The binder, an antibody Fv, covers a largely helical surface of a DUF4180 domain-containing protein from Bacteroidota, along with the adjoining loops. All structures and outcomes here are predictions drawn from modeled complexes, not measurements.

Target: MKIDYVNTGNTQLAVLESDTVVMATVQDAIDILMESSYAGAEAVVAFEHQFPPEFFDLRTGLAGEILQKYSTYNGRLVIVGDFSKITSRSLQDFIRESNRVGRILFLESIDDAIQRL

Starting design: VH: DVQLQESGPSLVKPSQTLSLTCSVTGDSDEIDELSWIRKFPGNRLEYMGYVLSSGKTHYNPSLKSRISITRDTSKNQYYLDLNSVTTEDTATYYCANNMGTYWGQGTLVTVSA VL: DIVLTQSPATLSVTPGNSVSLSCRASQSVRKMLHWYQQKSHESPRLLIKYASILESGIPSRFRGRGRGTRFRLSINSVETEDFGMYFCQQSRNQNPTFGGGTKLEIK

A model of the two together, with the target as the first chain:
Amino acid sequence: MKIDYVNTGNTQLAVLESDTVVMATVQDAIDILMESSYAGAEAVVAFEHQFPPEFFDLRTGLAGEILQKYSTYNGRLVIVGDFSKITSRSLQDFIRESNRVGRILFLESIDDAIQRL
Amino acid sequence: DVQLQESGPSLVKPSQTLSLTCSVTGDSDEIDELSWIRKFPGNRLEYMGYVLSSGKTHYNPSLKSRISITRDTSKNQYYLDLNSVTTEDTATYYCANNMGTYWGQGTLVTVSA
Amino acid sequence: DIVLTQSPATLSVTPGNSVSLSCRASQSVRKMLHWYQQKSHESPRLLIKYASILESGIPSRFRGRGRGTRFRLSINSVETEDFGMYFCQQSRNQNPTFGGGTKLEIK
């Protein structure tokens, strides 16, 4: 897994480069958050395929625990993917509320992330 | 809550290795990162390096050839080794966690012949 | 390395008065600037993170502001427990650095 740091004027983003899952555990998420924070990044940008199915199953608590760590360290997580096909009402509600609050953002493209941040 | 306590020798001879331990008590599952910072006489602070919960480390470039930060998760202990010390390494050494959220009380290490 | 210059080196104040401490960076750190307090015989204590975010448990009389290269820490109505050293620290890149400190002392 490689982190590509993208400077968008006055903001720095840590973009995760991987074809496989790299956010498999809360510890993986904490390490990425800490490494990116020490590099001065204001947000981590990840892709939907970089998360395990357990992340999108809210009953596991994985998404909630990662959210809490991002809040603690004043970080922001962007997840780029296609979320239009989600049929779980609880996940749809979570995504809607998460996008409203802005700690974890579910967006359709990295260009959207660059514009929002 | 988490409590941090530094321990080790208070006097080290030049050219020797300074070895310190940071012991963690309380909710040790709350250690996302542990760092070492030192304060020289005259109140100058220097960031030395950190270790992440995964075991990954990062060191201040000025110390990189001399410093090692390690951990023993079974004992909830973190270690600082600083090789080839000189009198200029005399300082109060602190461990801190989670990007400065909690600090140990500090331990004064004097390097003297 | 990014150099942080704090001024004044020493600031004498009568309790109840307000003060402002300065931190200047040699290059932009955006808002990646943090403030610590260290009282005599105590460990450093995080006060302000990311220029303006008050750390949990820190009294609201402490306020931070600034962006880029110029930052200030304000203390409204200084209390006797506020005397000690104040340090700024930057986290713009992988090599954090500290300012030289400001000593806040009783007038």
């Amino acid at each position: 897994m490689k982190i590509d740091y993208v400077n968008t004027g006055n903001t720095q983003l840590a973009v995760l480069e991987s074809d496989t899952v790299v956010m498999a555990t809360v510890q993986d998420a904490i390490d990425i958050l800490m490494e990116s924070s020490y590099a001065g990044a204001e947000a981590v940008v990840a892709f939907e395929h970089q998360f395990p199915p357990e992340f999108f199953d809210l009953r596991t608590g994985l998404a909630g625990e990662i959210l809490q760590k991002y809040s603690t360290y004043n970080g922001r997580l962007v997840i780029v993917g296609d979320f239009s096909k989600i049929t779980s009402r609880s996940l749809q509600d979570f995504i809607r509320e998460s996008n409203r609050v802005g700690r974890i953002l579910f967006l359709e493209s990295i260009d959207d992330a660059i514009q929002r941040l | 809550d988490v409590q941090l306590q530094e321990s080790g020798p208070s006097l080290v001879k030049p050219s020797q290795t300074l070895s310190l331990t940071c012991s963690v008590t309380g909710d040790s599952d709350e250690i996302d990162e542990l760092s070492w910072i030192r304060k020289f006489p005259g109140n100058r602070l220097e960031y030395m390096g950190y270790v992440l919960s995964s075991g990954k480390t990062h060191y201040n470039p000025s110390l990189k050839s001399r410093i090692s930060i390690t951990r023993d998760t079974s004992k909830n202990q973190y270690y600082l080794d600083l090789n080839s010390v000189t009198t200029e390494d005399t300082a109060t050494y602190y461990c801190a966690n989670n990007m400065g959220t909690y600090w140990g009380q500090g331990t004064l290490v004097t390097v003297s012949a | 390395d990014i150099v942080l210059t704090q001024s004044p080196a020493t600031l004498s104040v009568t309790p109840g008065n307000s003060v402002s401490l300065s931190c200047r960076a040699s290059q932009s750190v955006r808002k990646m600037l943090h403030w610590y307090q260290q009282k005599s015989h105590e460990s450093p204590r995080l006060l302000i993170k990311y220029a303006s975010i008050l750390e949990s448990g820190i009294p609201s009389r402490f306020r931070g502001r600034g962006r880029g290269t110029r930052f200030r820490l304000s203390i409204n109505s200084v209390e006797t427990e506020d005397f000690g050293m104040y340090f700024c620290q930057q986290s713009r890149n992988q090599n954090p650095t500290f300012g030289g400190g400001t000593k806040l002392e009783i007038k």

Numbering runs sequentially along each chain rather than following an antibody scheme. Binder residues are marked heavy or light, and unmarked residues are the target's. One target helix presents Q27, I30, D31, M34, E35, S37, Y38 and A39, followed by a loop through G40, A41 and E42. Another helix supplies K69, T72 and Y73, with N74 just beyond. Each variant is built on, and compared with, the baseline, the best design so far.

## Variant 1

Heavy S53L and S54I, in CDR-H2, have a strongly negative predicted effect. Both serines hydrogen-bond to D31, and heavy S53 also contacts Q27. The variant has no reliable modeled placement, so its contacts are unknown. Hydrocarbon side chains probably deprive the D31 carboxylate of polar partners.

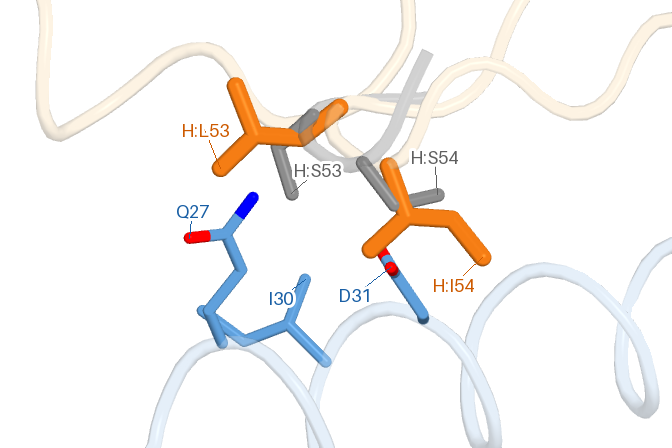
Heavy S53L and S54I overlaid on the baseline pose near Q27, I30 and D31, with old side chains gray, new ones orange and target residues blue. Only one of the repeated predictions is pictured each time, with dashes for its possible hydrogen bonds; the text counts only contacts that most of the models share.

## Variant 2

With light K49Y in the framework and light S91D in CDR-L3, the predicted effect is strongly negative. Light K49 only grazes T72, and light S91 lies at the edge of S37, Y38 and G40. The variant cannot be placed with confidence. Such faint contacts do not explain the loss, though both swaps make the binder more negative against a partly acidic surface.

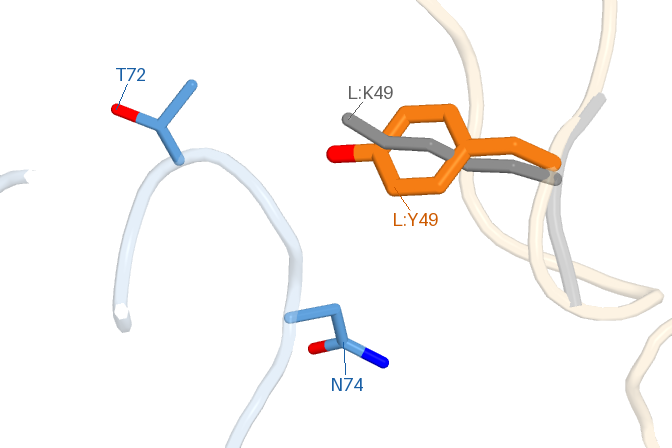
Light K49Y overlaid on the baseline pose beside T72 and N74.

## Variant 3

Pairing heavy S54V with light R92S in CDR-L3 gives a large negative predicted effect. Heavy S54 hydrogen-bonds to D31, whereas light R92 merely brushes N7, Q12, A39 and G40. No dependable pose emerges. As in variant 1, a branched hydrophobic residue at heavy 54 may suit D31 poorly, although the lost arginine could contribute.

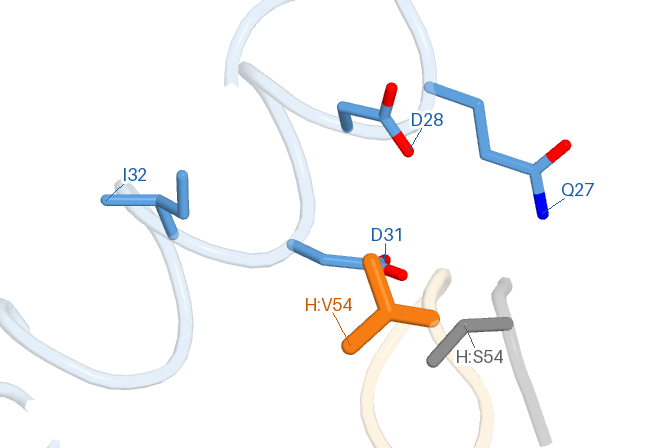
Heavy S54V overlaid on the baseline pose among Q27, D28, D31 and I32.

## Variant 4

For heavy N98L in CDR-H3 and light K31H in CDR-L1, the predicted effect is sharply negative. Heavy N98 rests against Y73, and light K31 is marginally in contact with E42. The variant's placement is uncertain. Losing either a polar amide in the loop or a positive charge near E42 might be responsible.

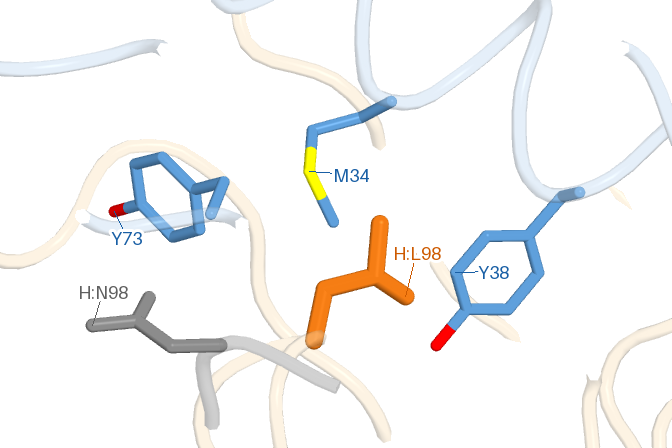
Heavy N98L with M34, Y38 and Y73.

## Variant 5

Heavy D32L, in CDR-H1, accompanies light S91D, and the predicted effect is heavily negative. Heavy D32 forms a salt bridge with K69, hydrogen-bonds to Y73 and lies against I30. Leucine cannot make those polar bonds, and no trustworthy pose is found. However, light S91D also appears in variant 2, so the heavy swap cannot be singled out.

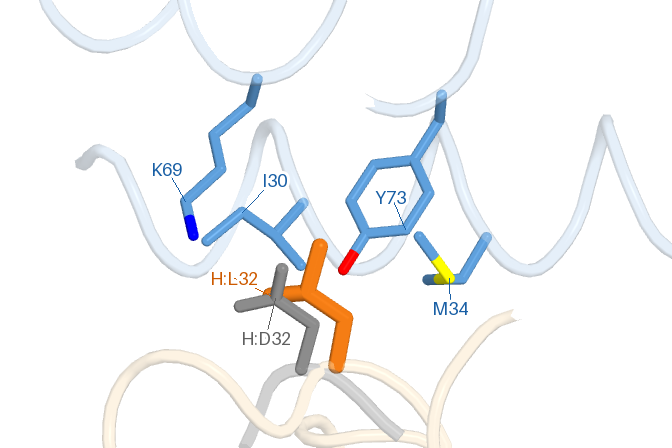
Heavy D32L overlaid on the baseline pose with I30, M34, K69 and Y73.

## Variant 6

Heavy E33Q in CDR-H1 and light P96F in CDR-L3 have a positive predicted effect. Heavy E33 lies against M34 and Y38, and glutamine keeps its hydrogen bond to Y38 without the charge. Light P96 has no consistent contact, but phenylalanine reaches Y38. Elsewhere, light Y50 gains Y73 and heavy L52 leaves D31. Aromatic packing and less negative charge near an acidic helix could each help. Both swaps enter the baseline.

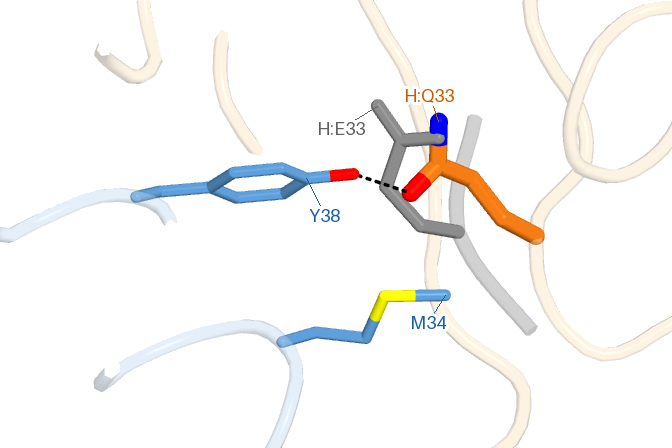
Heavy E33Q beside M34 and Y38.

## Variant 7

The predicted effect of light M32R in CDR-L1 with light Q94R in CDR-L3 is positive. In the current baseline, light M32 only skims S37. Arginine hydrogen-bonds to the S37 side chain and the backbone of S37 and A41, and forms a salt bridge with E42. Light R94 retains the glutamine's packing against Y38 and adds a backbone-to-backbone hydrogen bond there. Added positive charge plausibly suits this region, though neither swap is tested alone. Both are carried forward.

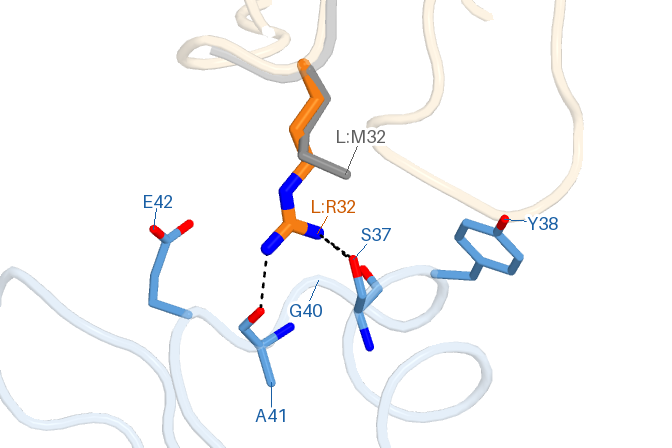
Light M32R with S37, Y38, G40, A41 and E42.

## Variant 8

Heavy S54H, together with heavy M99P in CDR-H3, yields a positive predicted effect. Heavy S54 now simply rests against D31, while histidine both packs and hydrogen-bonds there. Unlike isoleucine or valine, it offers bulk with a donor for the carboxylate. Proline keeps the methionine's contact with Y73 and may stiffen the loop. Light R92 gains G40, while heavy Q33 loses packing on Y38, heavy N98 leaves Y73, and light R32 loses its bond to the S37 side chain. The pair joins the baseline.

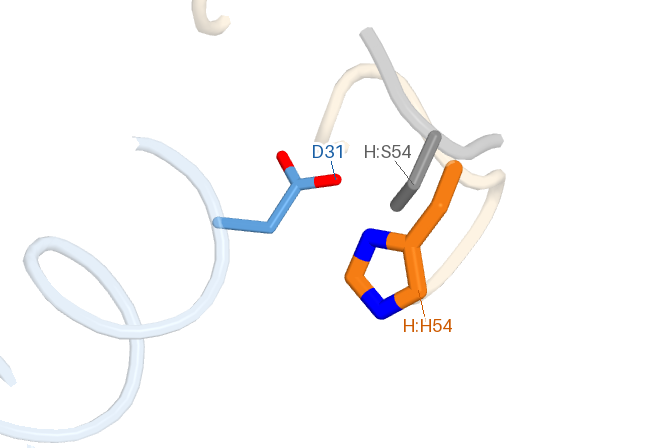
Heavy S54H next to D31.

## Variant 9

Light R92T and F96W produce a negative predicted effect. Light R92 lies against G40 and hydrogen-bonds to its backbone, whereas the shorter threonine only grazes S37, Y38 and G40. Tryptophan meets Y38 as phenylalanine does. The cost may come from the lost arginine or from the larger ring, and the baseline stands.

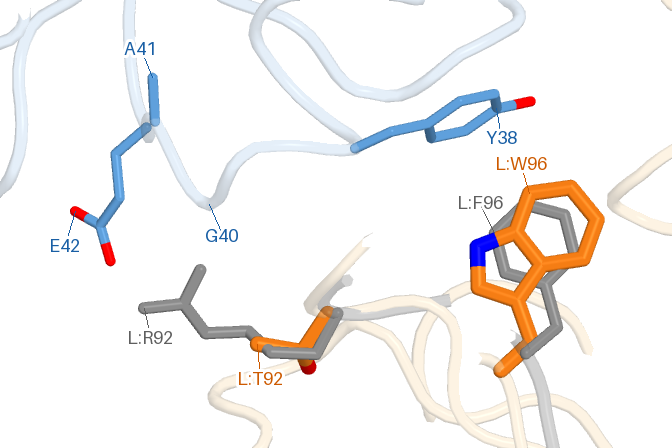
Light R92T and F96W with Y38, G40, A41 and E42.

## Variant 10

With heavy E30Q in CDR-H1 and light S91T, the predicted effect is neutral. Heavy E30 scarcely reaches Y73, and glutamine makes no lasting contact. Light T91 stays at the fringe of Y38, much like serine. Both positions seem to accept conservative swaps, and neither swap is kept.

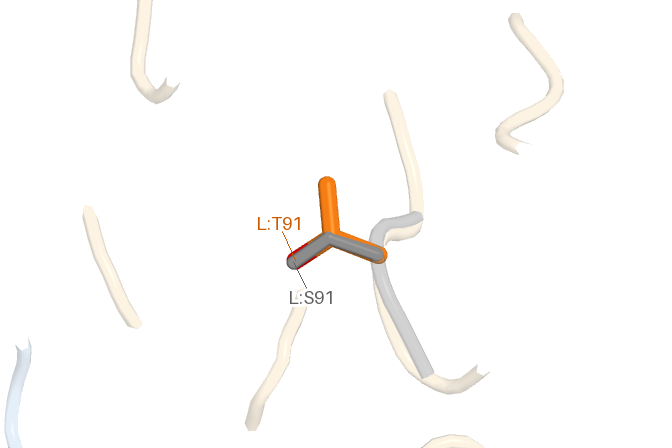
Light S91T, with no target residue near enough to draw.

## Variant 11

Light R32S and Y50L, the latter in CDR-L2, have a strongly negative predicted effect. Serine gives up the arginine's contacts with S37 and A41. Light Y50 lies against Y73 and N74 and hydrogen-bonds to the Y73 backbone, while leucine retains only N74. A new backbone hydrogen bond between heavy H54 and D31 does not compensate. Either loss could account for the drop.

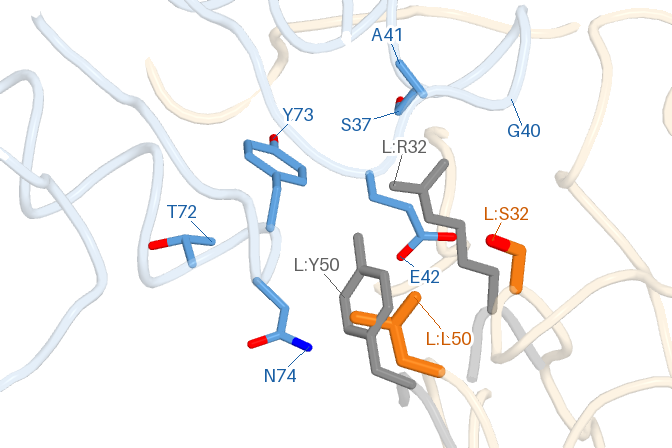
Light Y50L and R32S with S37, G40, A41, E42, T72, Y73 and N74.

## Variant 12

Heavy L52N in CDR-H2 with light R32I leaves the predicted outcome about level. Heavy 52 shifts from M34 to D31, and light I32 just brushes S37, without the arginine's hydrogen bonds. Light R30 trades the N10 backbone for that of G40, and light R92 moves from the G40 backbone to that of Y38. Heavy Q33 regains Y38, while heavy S53 loses its bond to Q27. This rearrangement may absorb the losses, suggesting that light R32 is replaceable. The baseline is retained.

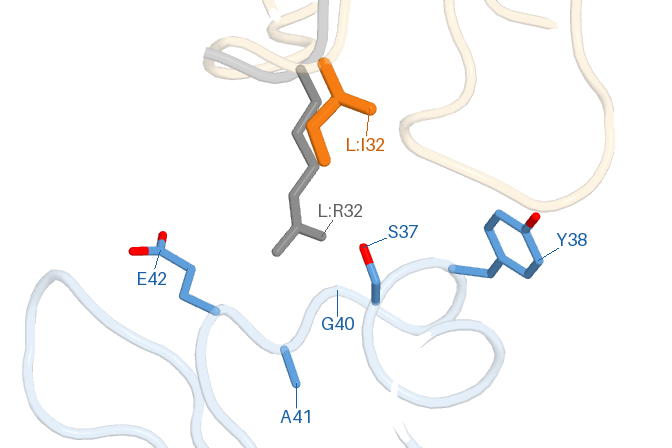
Light R32I with S37, Y38, G40, A41 and E42.

## Variant 13

The predicted effect of heavy P99T plus light N93R in CDR-L3 is negative. Threonine keeps the proline's contact with Y73. Light N93 hardly reaches Y38, while arginine hydrogen-bonds to the A39 backbone. Light R32 moves from S37 to the Y73 backbone, heavy Q33 from M34 to Y38, and heavy N98 regains Y73. The contacts offer no clear cause, though a looser CDR-H3 is possible.

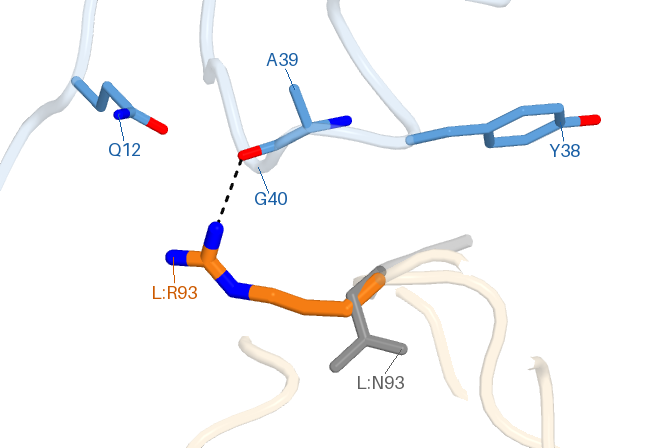
Light N93R with Q12, Y38, A39 and G40.

## Variant 14

Light R30Q and R32S, both in CDR-L1, have essentially no predicted effect and are not adopted. Light R30 forms a salt bridge with E42 and hydrogen-bonds to the N10 backbone, whereas glutamine holds E42 through packing and a neutral hydrogen bond. Light S32 again makes no sustained contact, and heavy N98 gains a hydrogen bond to Y38. Since light R32S is tolerated here, light Y50L becomes the likelier cause of the drop in variant 11.

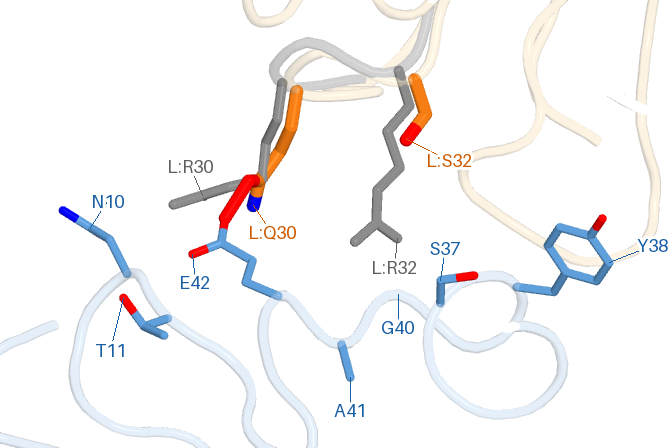
Light R30Q and R32S with N10, T11, S37, Y38, G40, A41 and E42.

## Variant 15

Heavy K56Q in CDR-H2 and light Y50S bring a large negative predicted effect. Glutamine loses the lysine's salt bridge to E35 and keeps only a faint contact. Serine abandons Y73 and just grazes N74. New contacts from light R32 to E42, light K49 to the T72 backbone and light I53 to N74 do not make up the difference. Light Y50 is again implicated, although the salt bridge may matter too.

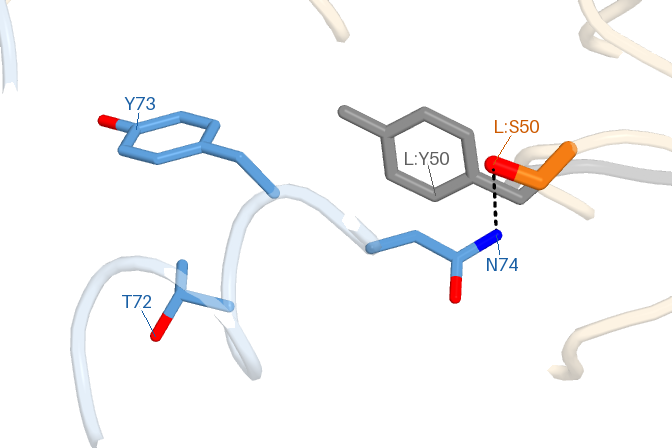
Light Y50S with T72, Y73 and N74.

## Variant 16

For heavy L52N with light F96Y, the predicted effect is negative. Asparagine gives up M34 and only skims D31. Tyrosine keeps the packing against Y38 and adds a hydrogen bond. Heavy Q33 also leaves M34, heavy H54 gains Q27, and the hydrogen bonds of light R30 and R32 rearrange. Because heavy L52N is tolerated in variant 12, the added hydroxyl or the combination is the more likely cause.

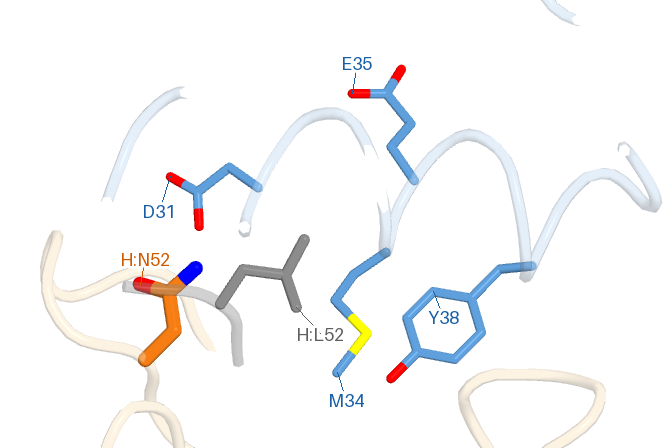
Heavy L52N with D31, M34, E35 and Y38.

## Final design

The best design is variant 8, carrying heavy E33Q, S54H and M99P with light M32R, Q94R and P96F. It is predicted to bind far better than the start, and its interface is modeled with confidence.

Final sequence: VH: DVQLQESGPSLVKPSQTLSLTCSVTGDSDEIDQLSWIRKFPGNRLEYMGYVLSHGKTHYNPSLKSRISITRDTSKNQYYLDLNSVTTEDTATYYCANNPGTYWGQGTLVTVSA VL: DIVLTQSPATLSVTPGNSVSLSCRASQSVRKRLHWYQQKSHESPRLLIKYASILESGIPSRFRGRGRGTRFRLSINSVETEDFGMYFCQQSRNRNFTFGGGTKLEIK

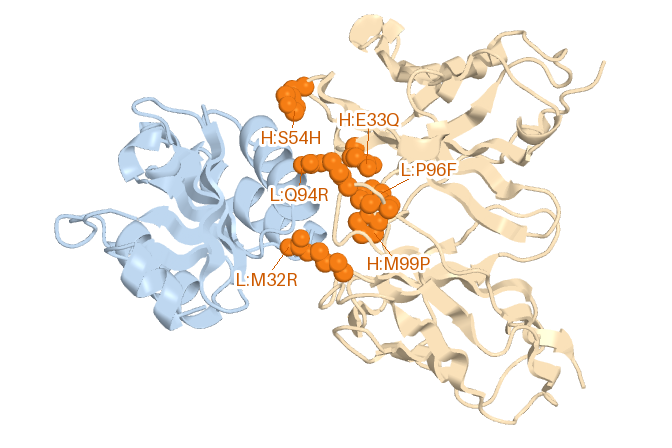
The whole final complex, with the target pale blue, the binder pale orange and side chains that differ from the start as orange spheres.

Because swaps come in pairs, preferences at single positions remain inferences. The predictions favor hydrogen-bond donors facing D31, with serine at heavy 53 and histidine at heavy 54. They favor keeping aspartate at heavy 32 against K69 and Y73, lysine at heavy 56 against E35, and especially tyrosine at light 50 against Y73 and N74. Y38 appears best served by phenylalanine at light 96, while neutral heavy Q33 rests on M34 and compact heavy P99 on Y73. Arginines at light 92 and 94 suit the stretch from Y38 to G40, whereas those at light 30 and 32 seem replaceable despite their contacts.

The predictions argue against branched hydrophobic residues facing D31, aspartate at light 91, nonaromatic residues at light 50, and enlarging light F96. An extra hydrogen bond alone does not ensure a better predicted outcome.